# Minibinder mutations against a bacterial DUF4258 domain-containing protein

The surface that the binder covered on this DUF4258 domain-containing protein ran from strands bearing leucine and tyrosine, across a helix and an adjoining loop, to the start of another helix. It mixed nonpolar side chains, including several prolines, with arginines and an aspartate.

Target sequence: MAANVLDQVRAAAAKKVLYLPHAVRQMSRPSRMISPAEVDAAIAAGELIEDYPEDVRGHSCLLLGSGDSGRPIHVVCAPKPDYLAIITAYIPHPEQWSADFKRRK

Starting binder, 81 residues: QTEAEFLASNFRYFAEKEGGDMEILAVIIYHIKKYALELGMTKKGFEKLLRENVPKEIAEKILSYTAKELEKLEDKYFKNQ

The predicted pose of the binder on its target:
Amino acid sequence: MAANVLDQVRAAAAKKVLYLPHAVRQMSRPSRMISPAEVDAAIAAGELIEDYPEDVRGHSCLLLGSGDSGRPIHVVCAPKPDYLAIITAYIPHPEQWSADFKRRK
Amino acid sequence: QTEAEFLASNFRYFAEKEGGDMEILAVIIYHIKKYALELGMTKKGFEKLLRENVPKEIAEKILSYTAKELEKLEDKYFKNQ
């Protein structure tokens, strides 16, 4: 079940990745400075950690990946038939997430 | 990595990935610009950095859009996202 949505994410990304404007702004924050290359790596090799089938923006999910420096990166994305939408990306805060950044505290 | 170096690498990345879709590229760069200006970069400084990091034709096309045109393009491509 969870593998199906991750397969959809990767299939959509293979067609096209569309960074939504607010995702670009969130990635650009000086405290984050998350590159699109880091997001691409999270999509290709990251782990699905939450599934949001009832998201108001359509079916979306949360991926955990590693940045170029080894830092944890969370990516929220929504697979569409012809593209993957990147909704936001951020550095998970250790006060809000488990030590492996997969579960909410 | 400095904020300017980060933005420059993003300009190169998006120009490569969206170079065949100038309208989407222009909207992406517009949002980077709004954020950079909010943080204190000058308009001239932003434009210089863009011109230094993407092909001249692409940079001049991006810079040719008015803010009103860019807001309409954003609605066209992104309002249902």

All structures and binding effects here were computed, and would take experiments to confirm. Each step mutated the current lead, meaning the best binder up to that point, and was compared with it.

## Step 1: Lys34Leu + Glu38Ala

The calculation was indifferent to Lys34Leu + Glu38Ala, so the starting design remained the current lead. On binder helix 2, Lys34 had sat near the like-charged target Arg25, while Glu38 formed a salt bridge with it. Neither replacement kept a lasting contact, and binder His31 gained a hydrogen bond to that arginine. Losing a repulsion and an attraction together may have balanced out.

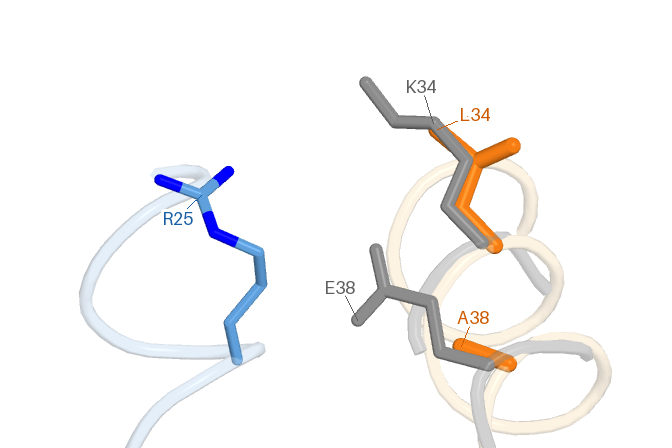
Lys34Leu + Glu38Ala near target Arg25, with old side chains gray, new ones orange and target residues blue. Dashes in these pictures mark polar contacts in a single prediction; the text follows the consensus of the predictions, so the two can differ.

## Step 2: Phe6Asn

Phe6Asn was strongly disfavored by the calculation. The ring, on binder helix 1, had rested against target Ser28, Met33, Ile34 and Ser35. The mutant could not be placed reliably, but a small polar amide was probably a poor substitute for that broad nonpolar surface.

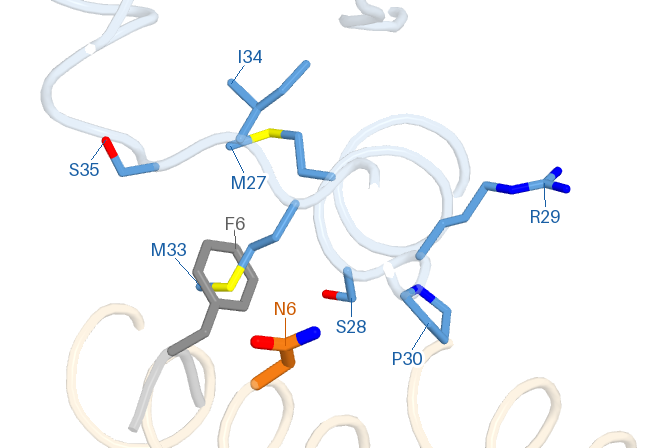
Phe6Asn beside target Ser28, Met33, Ile34 and Ser35.

## Step 3: His31Trp

His31Trp was neither favored nor disfavored, and was not kept. On binder helix 2, histidine had touched target Pro21 and Arg25, whereas tryptophan covered target Leu20, Pro21 and Val24. Neighboring contacts shifted, with binder Ile28 leaving target Val24, which perhaps offset the larger ring's packing.

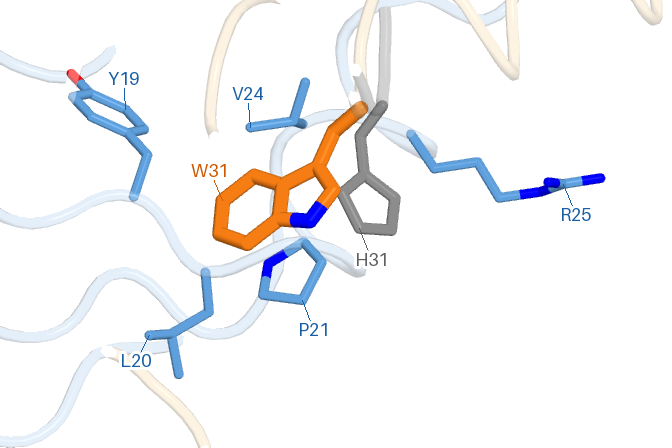
His31Trp among target Leu20, Pro21, Val24 and Arg25.

## Step 4: Ile24Lys + Ile32Thr

The calculation disfavored Ile24Lys + Ile32Thr. On binder helix 2, Lys24 gave up isoleucine's contact with target Leu18, and Thr32 only grazed target Val24, where isoleucine had packed. Both mutations put polar groups opposite nonpolar ones, so either could have been responsible.

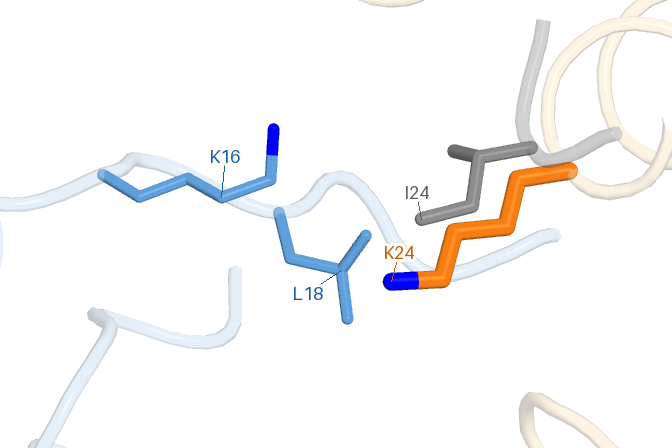
Ile24Lys near target Lys16 and Leu18.

## Step 5: His31Tyr

His31Tyr came out disfavored. Tyrosine stayed against target Pro21 but lost target Arg25, and binder Ile28 again left target Val24. Unlike tryptophan, this ring picked up no new partners, which may explain the difference.

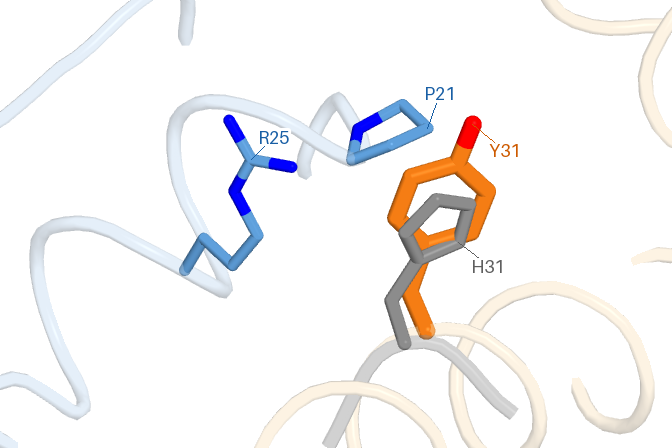
His31Tyr beside target Pro21 and Arg25.

## Step 6: Glu3Tyr

Glu3Tyr was strongly favored by the calculation and entered the current lead. Near the start of binder helix 1, glutamate had touched only target Pro30. Tyrosine lay against target Pro30 and Met33 and hydrogen-bonded to the backbone of target Ser28. A ring with a polar tip apparently suited this nonpolar patch and the accessible backbone beside it.

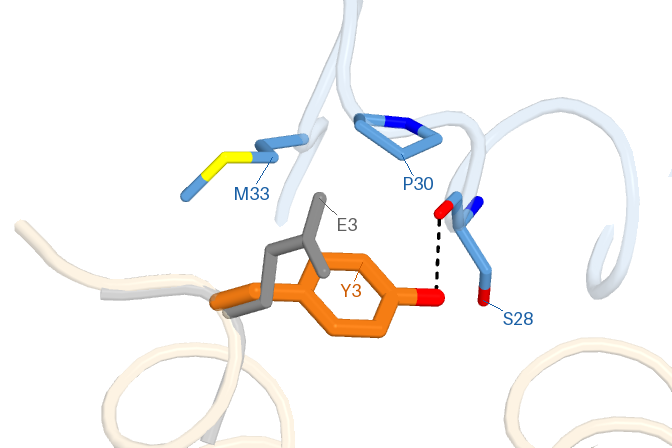
Glu3Tyr with target Ser28, Pro30 and Met33.

## Step 7: Ile28Gln + Glu74Arg

Ile28Gln + Glu74Arg made little computed difference and was set aside. Binder Ile28 had packed against target Val24, while glutamine merely brushed target Tyr19. On binder helix 5, Arg74 lost glutamate's contact with target Pro21. Binder His31 now reached target Val24, possibly compensating.

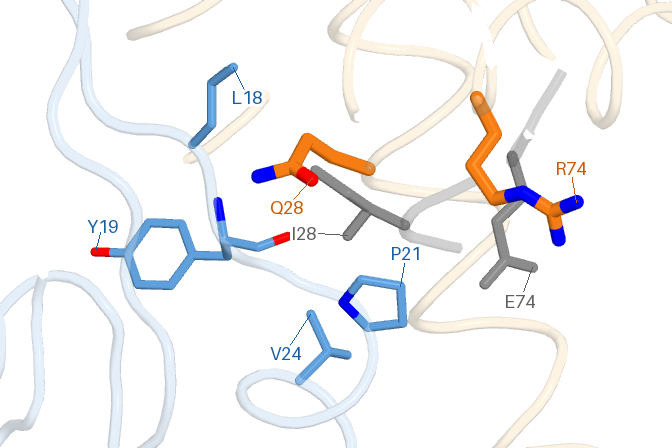
Ile28Gln + Glu74Arg near target Tyr19, Pro21 and Val24.

## Step 8: Phe6His + Glu38Asp

Phe6His + Glu38Asp was disfavored. Histidine kept target Met33 and Ile34 and hydrogen-bonded to the backbone of target Met27, but lost target Ser28 and Ser35. The shorter binder Asp38 no longer paired with target Arg25. Reduced packing, the missing salt bridge or both could have accounted for the result.

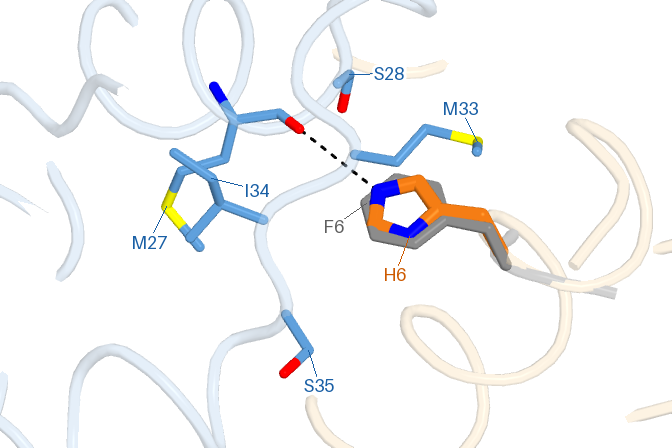
Phe6His beside target Met27, Met33 and Ile34.

## Step 9: Phe14Val

The calculation strongly disfavored Phe14Val. From binder helix 1, phenylalanine had spanned target Tyr19 and Pro36, whereas valine scarcely reached the proline. Binder Glu38 also lost its salt bridge. Nonpolar character seemed insufficient here without the ring's reach.

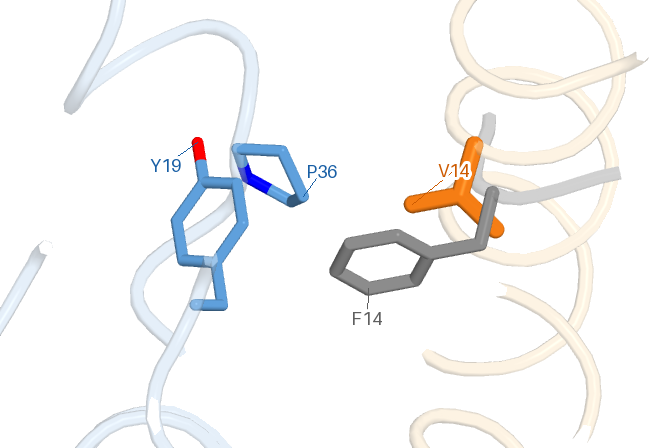
Phe14Val with target Tyr19 and Pro36.

## Step 10: Tyr3Gln + Glu38Gln

Tyr3Gln + Glu38Gln was disfavored relative to the current lead. Binder Gln3 retained only a glancing contact with target Met33, giving up tyrosine's packing and backbone hydrogen bond. Neutral binder Gln38 lost the salt bridge to target Arg25. The result fit a preference for tyrosine at binder position 3, though it did not isolate that effect.

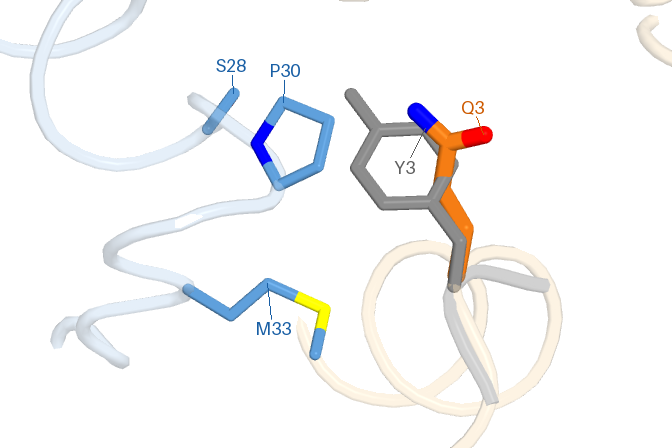
Tyr3Gln near target Ser28, Pro30 and Met33.

## Step 11: Tyr13Asp + Gln81Met

Tyr13Asp + Gln81Met was heavily disfavored by the calculation. On binder helix 1, Asp13 still touched target Pro36 but lost tyrosine's hydrogen bond to target Asp40, which it may also have repelled. At the binder's C-terminus, Met81 kept packing against target Leu20 and Tyr83 and added target Leu18, but lost glutamine's hydrogen bond to that tyrosine. The two effects could not be separated.

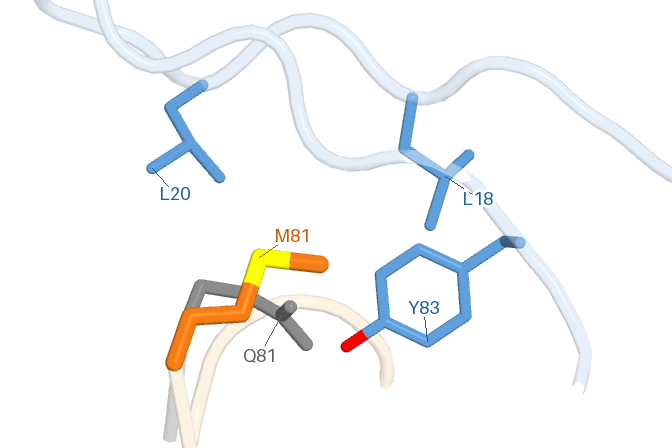
Gln81Met among target Leu18, Leu20 and Tyr83.

## Step 12: Phe6Ser + Lys17Arg

The calculation disfavored Phe6Ser + Lys17Arg by a wide margin. Of phenylalanine's partners, serine retained only target Met33. On binder helix 1, Arg17 formed a salt bridge with target Asp40, where lysine had made no persistent contact. Any benefit was apparently outweighed by the lost packing and by losses elsewhere, including binder Glu38's salt bridge.

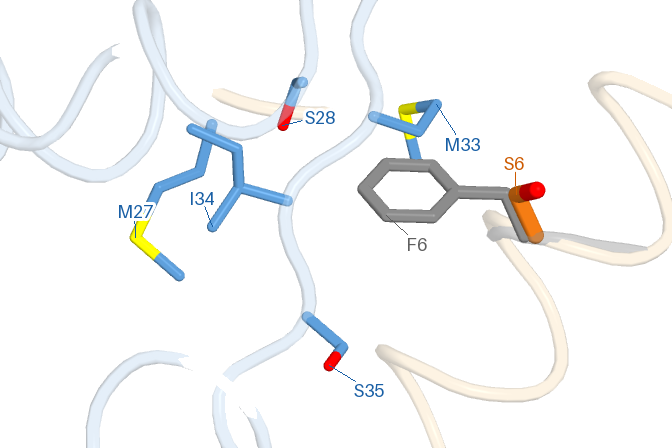
Phe6Ser beside target Ser28, Met33, Ile34 and Ser35.

## Step 13: Phe6Ile

Phe6Ile was strongly disfavored. Isoleucine reached only target Met33, and binder Tyr3 lost its hydrogen bond to the backbone of target Ser28. Since isoleucine is also nonpolar, the size and flat shape of phenylalanine probably mattered.

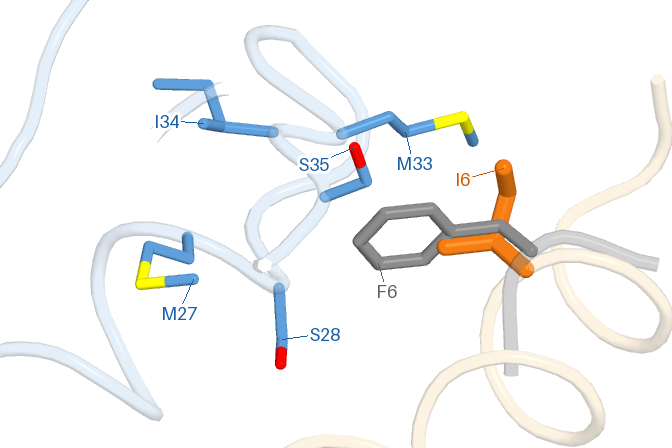
Phe6Ile beside target Ser28, Met33, Ile34 and Ser35.

## Step 14: Tyr35Asp

Tyr35Asp came out about level with the current lead and was not adopted. On binder helix 2, tyrosine had lain along target Ser28, Arg29 and Pro30. Aspartate instead formed a salt bridge with target Arg25, while binder Tyr3 lost its backbone hydrogen bond. The charge pairing may have just repaid those losses.

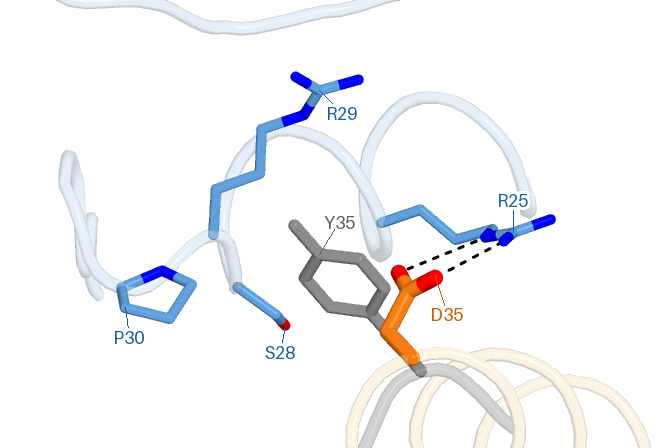
Tyr35Asp near target Arg25, Ser28, Arg29 and Pro30.

## Step 15: His31Asn + Leu39Asn

The calculation favored His31Asn + Leu39Asn, and both mutations were carried forward. Binder His31 had by then touched only target Pro21. Asparagine added target Val24 and Arg25, hydrogen-bonding to the latter. Farther along binder helix 2, Asn39 kept leucine's contact with target Pro30, while binder Glu38 lost its salt bridge. The compact amide at position 31 may have fitted better, but neither mutation was tested alone.

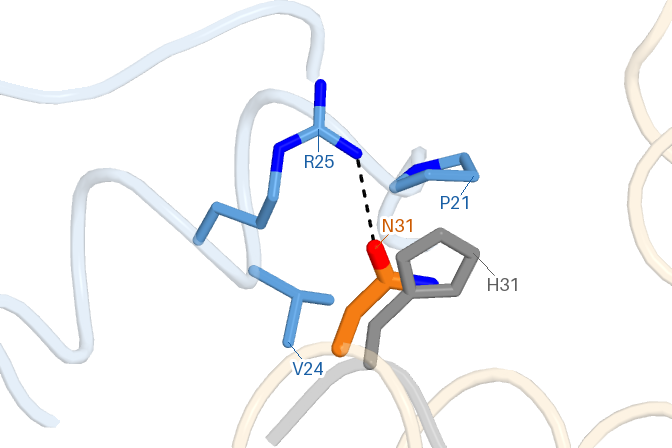
His31Asn with target Pro21, Val24 and Arg25.

## Step 16: Tyr35Glu

Tyr35Glu was favored by the calculation and joined the current lead. Tyrosine had rested against target Arg25 and Arg29, whereas glutamate formed salt bridges with both and also touched target Ser28. Binder Glu38 regained its salt bridge, although binder Asn31 lost its hydrogen bond. Glutamate's extra length may have let it reach farther than aspartate, which had, however, been tested in an earlier lead.

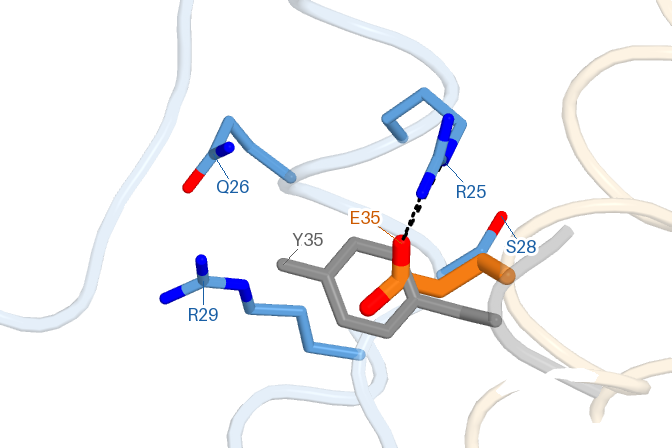
Tyr35Glu near target Arg25, Ser28 and Arg29.

## Glu3Tyr + His31Asn + Tyr35Glu + Leu39Asn

The best design overall carried these four mutations. It was strongly favored over the start, and its interface was predicted with confidence.

Final binder: QTYAEFLASNFRYFAEKEGGDMEILAVIIYNIKKEALENGMTKKGFEKLLRENVPKEIAEKILSYTAKELEKLEDKYFKNQ

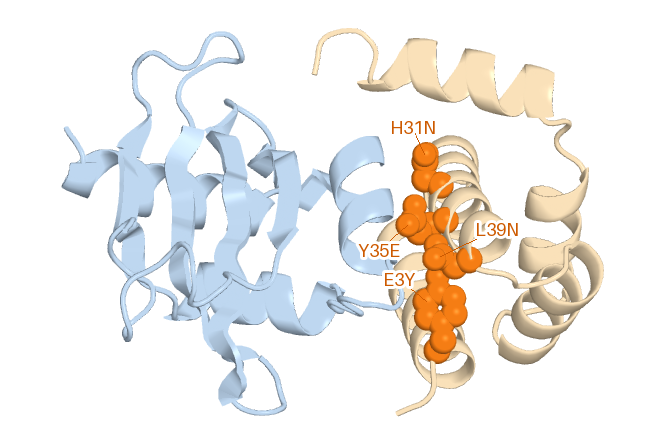
The final complex, with the target pale blue, the binder pale orange and the side chains changed from the start as orange spheres.

## What the predictions favored against this target

The predictions favored aromatic side chains along binder helix 1: Tyr3 against target Pro30 and Met33, Phe6 against the target loop from Met33 to Ser35, and Phe14 across target Tyr19 and Pro36. Paired mutations also supported, less directly, keeping the hydrogen-bonding binder Tyr13 and Gln81 and the nonpolar binder Ile24 and Ile32.

Where binder helix 2 faced target Arg25 and Arg29, the predictions favored glutamate at position 35, along with asparagines introduced together at 31 and 39. Binder positions 28, 34, 38 and 74 tolerated certain paired changes. The mutations to avoid were tyrosine at binder position 31 and, above all, smaller side chains in place of binder Phe6 or Phe14, even nonpolar ones.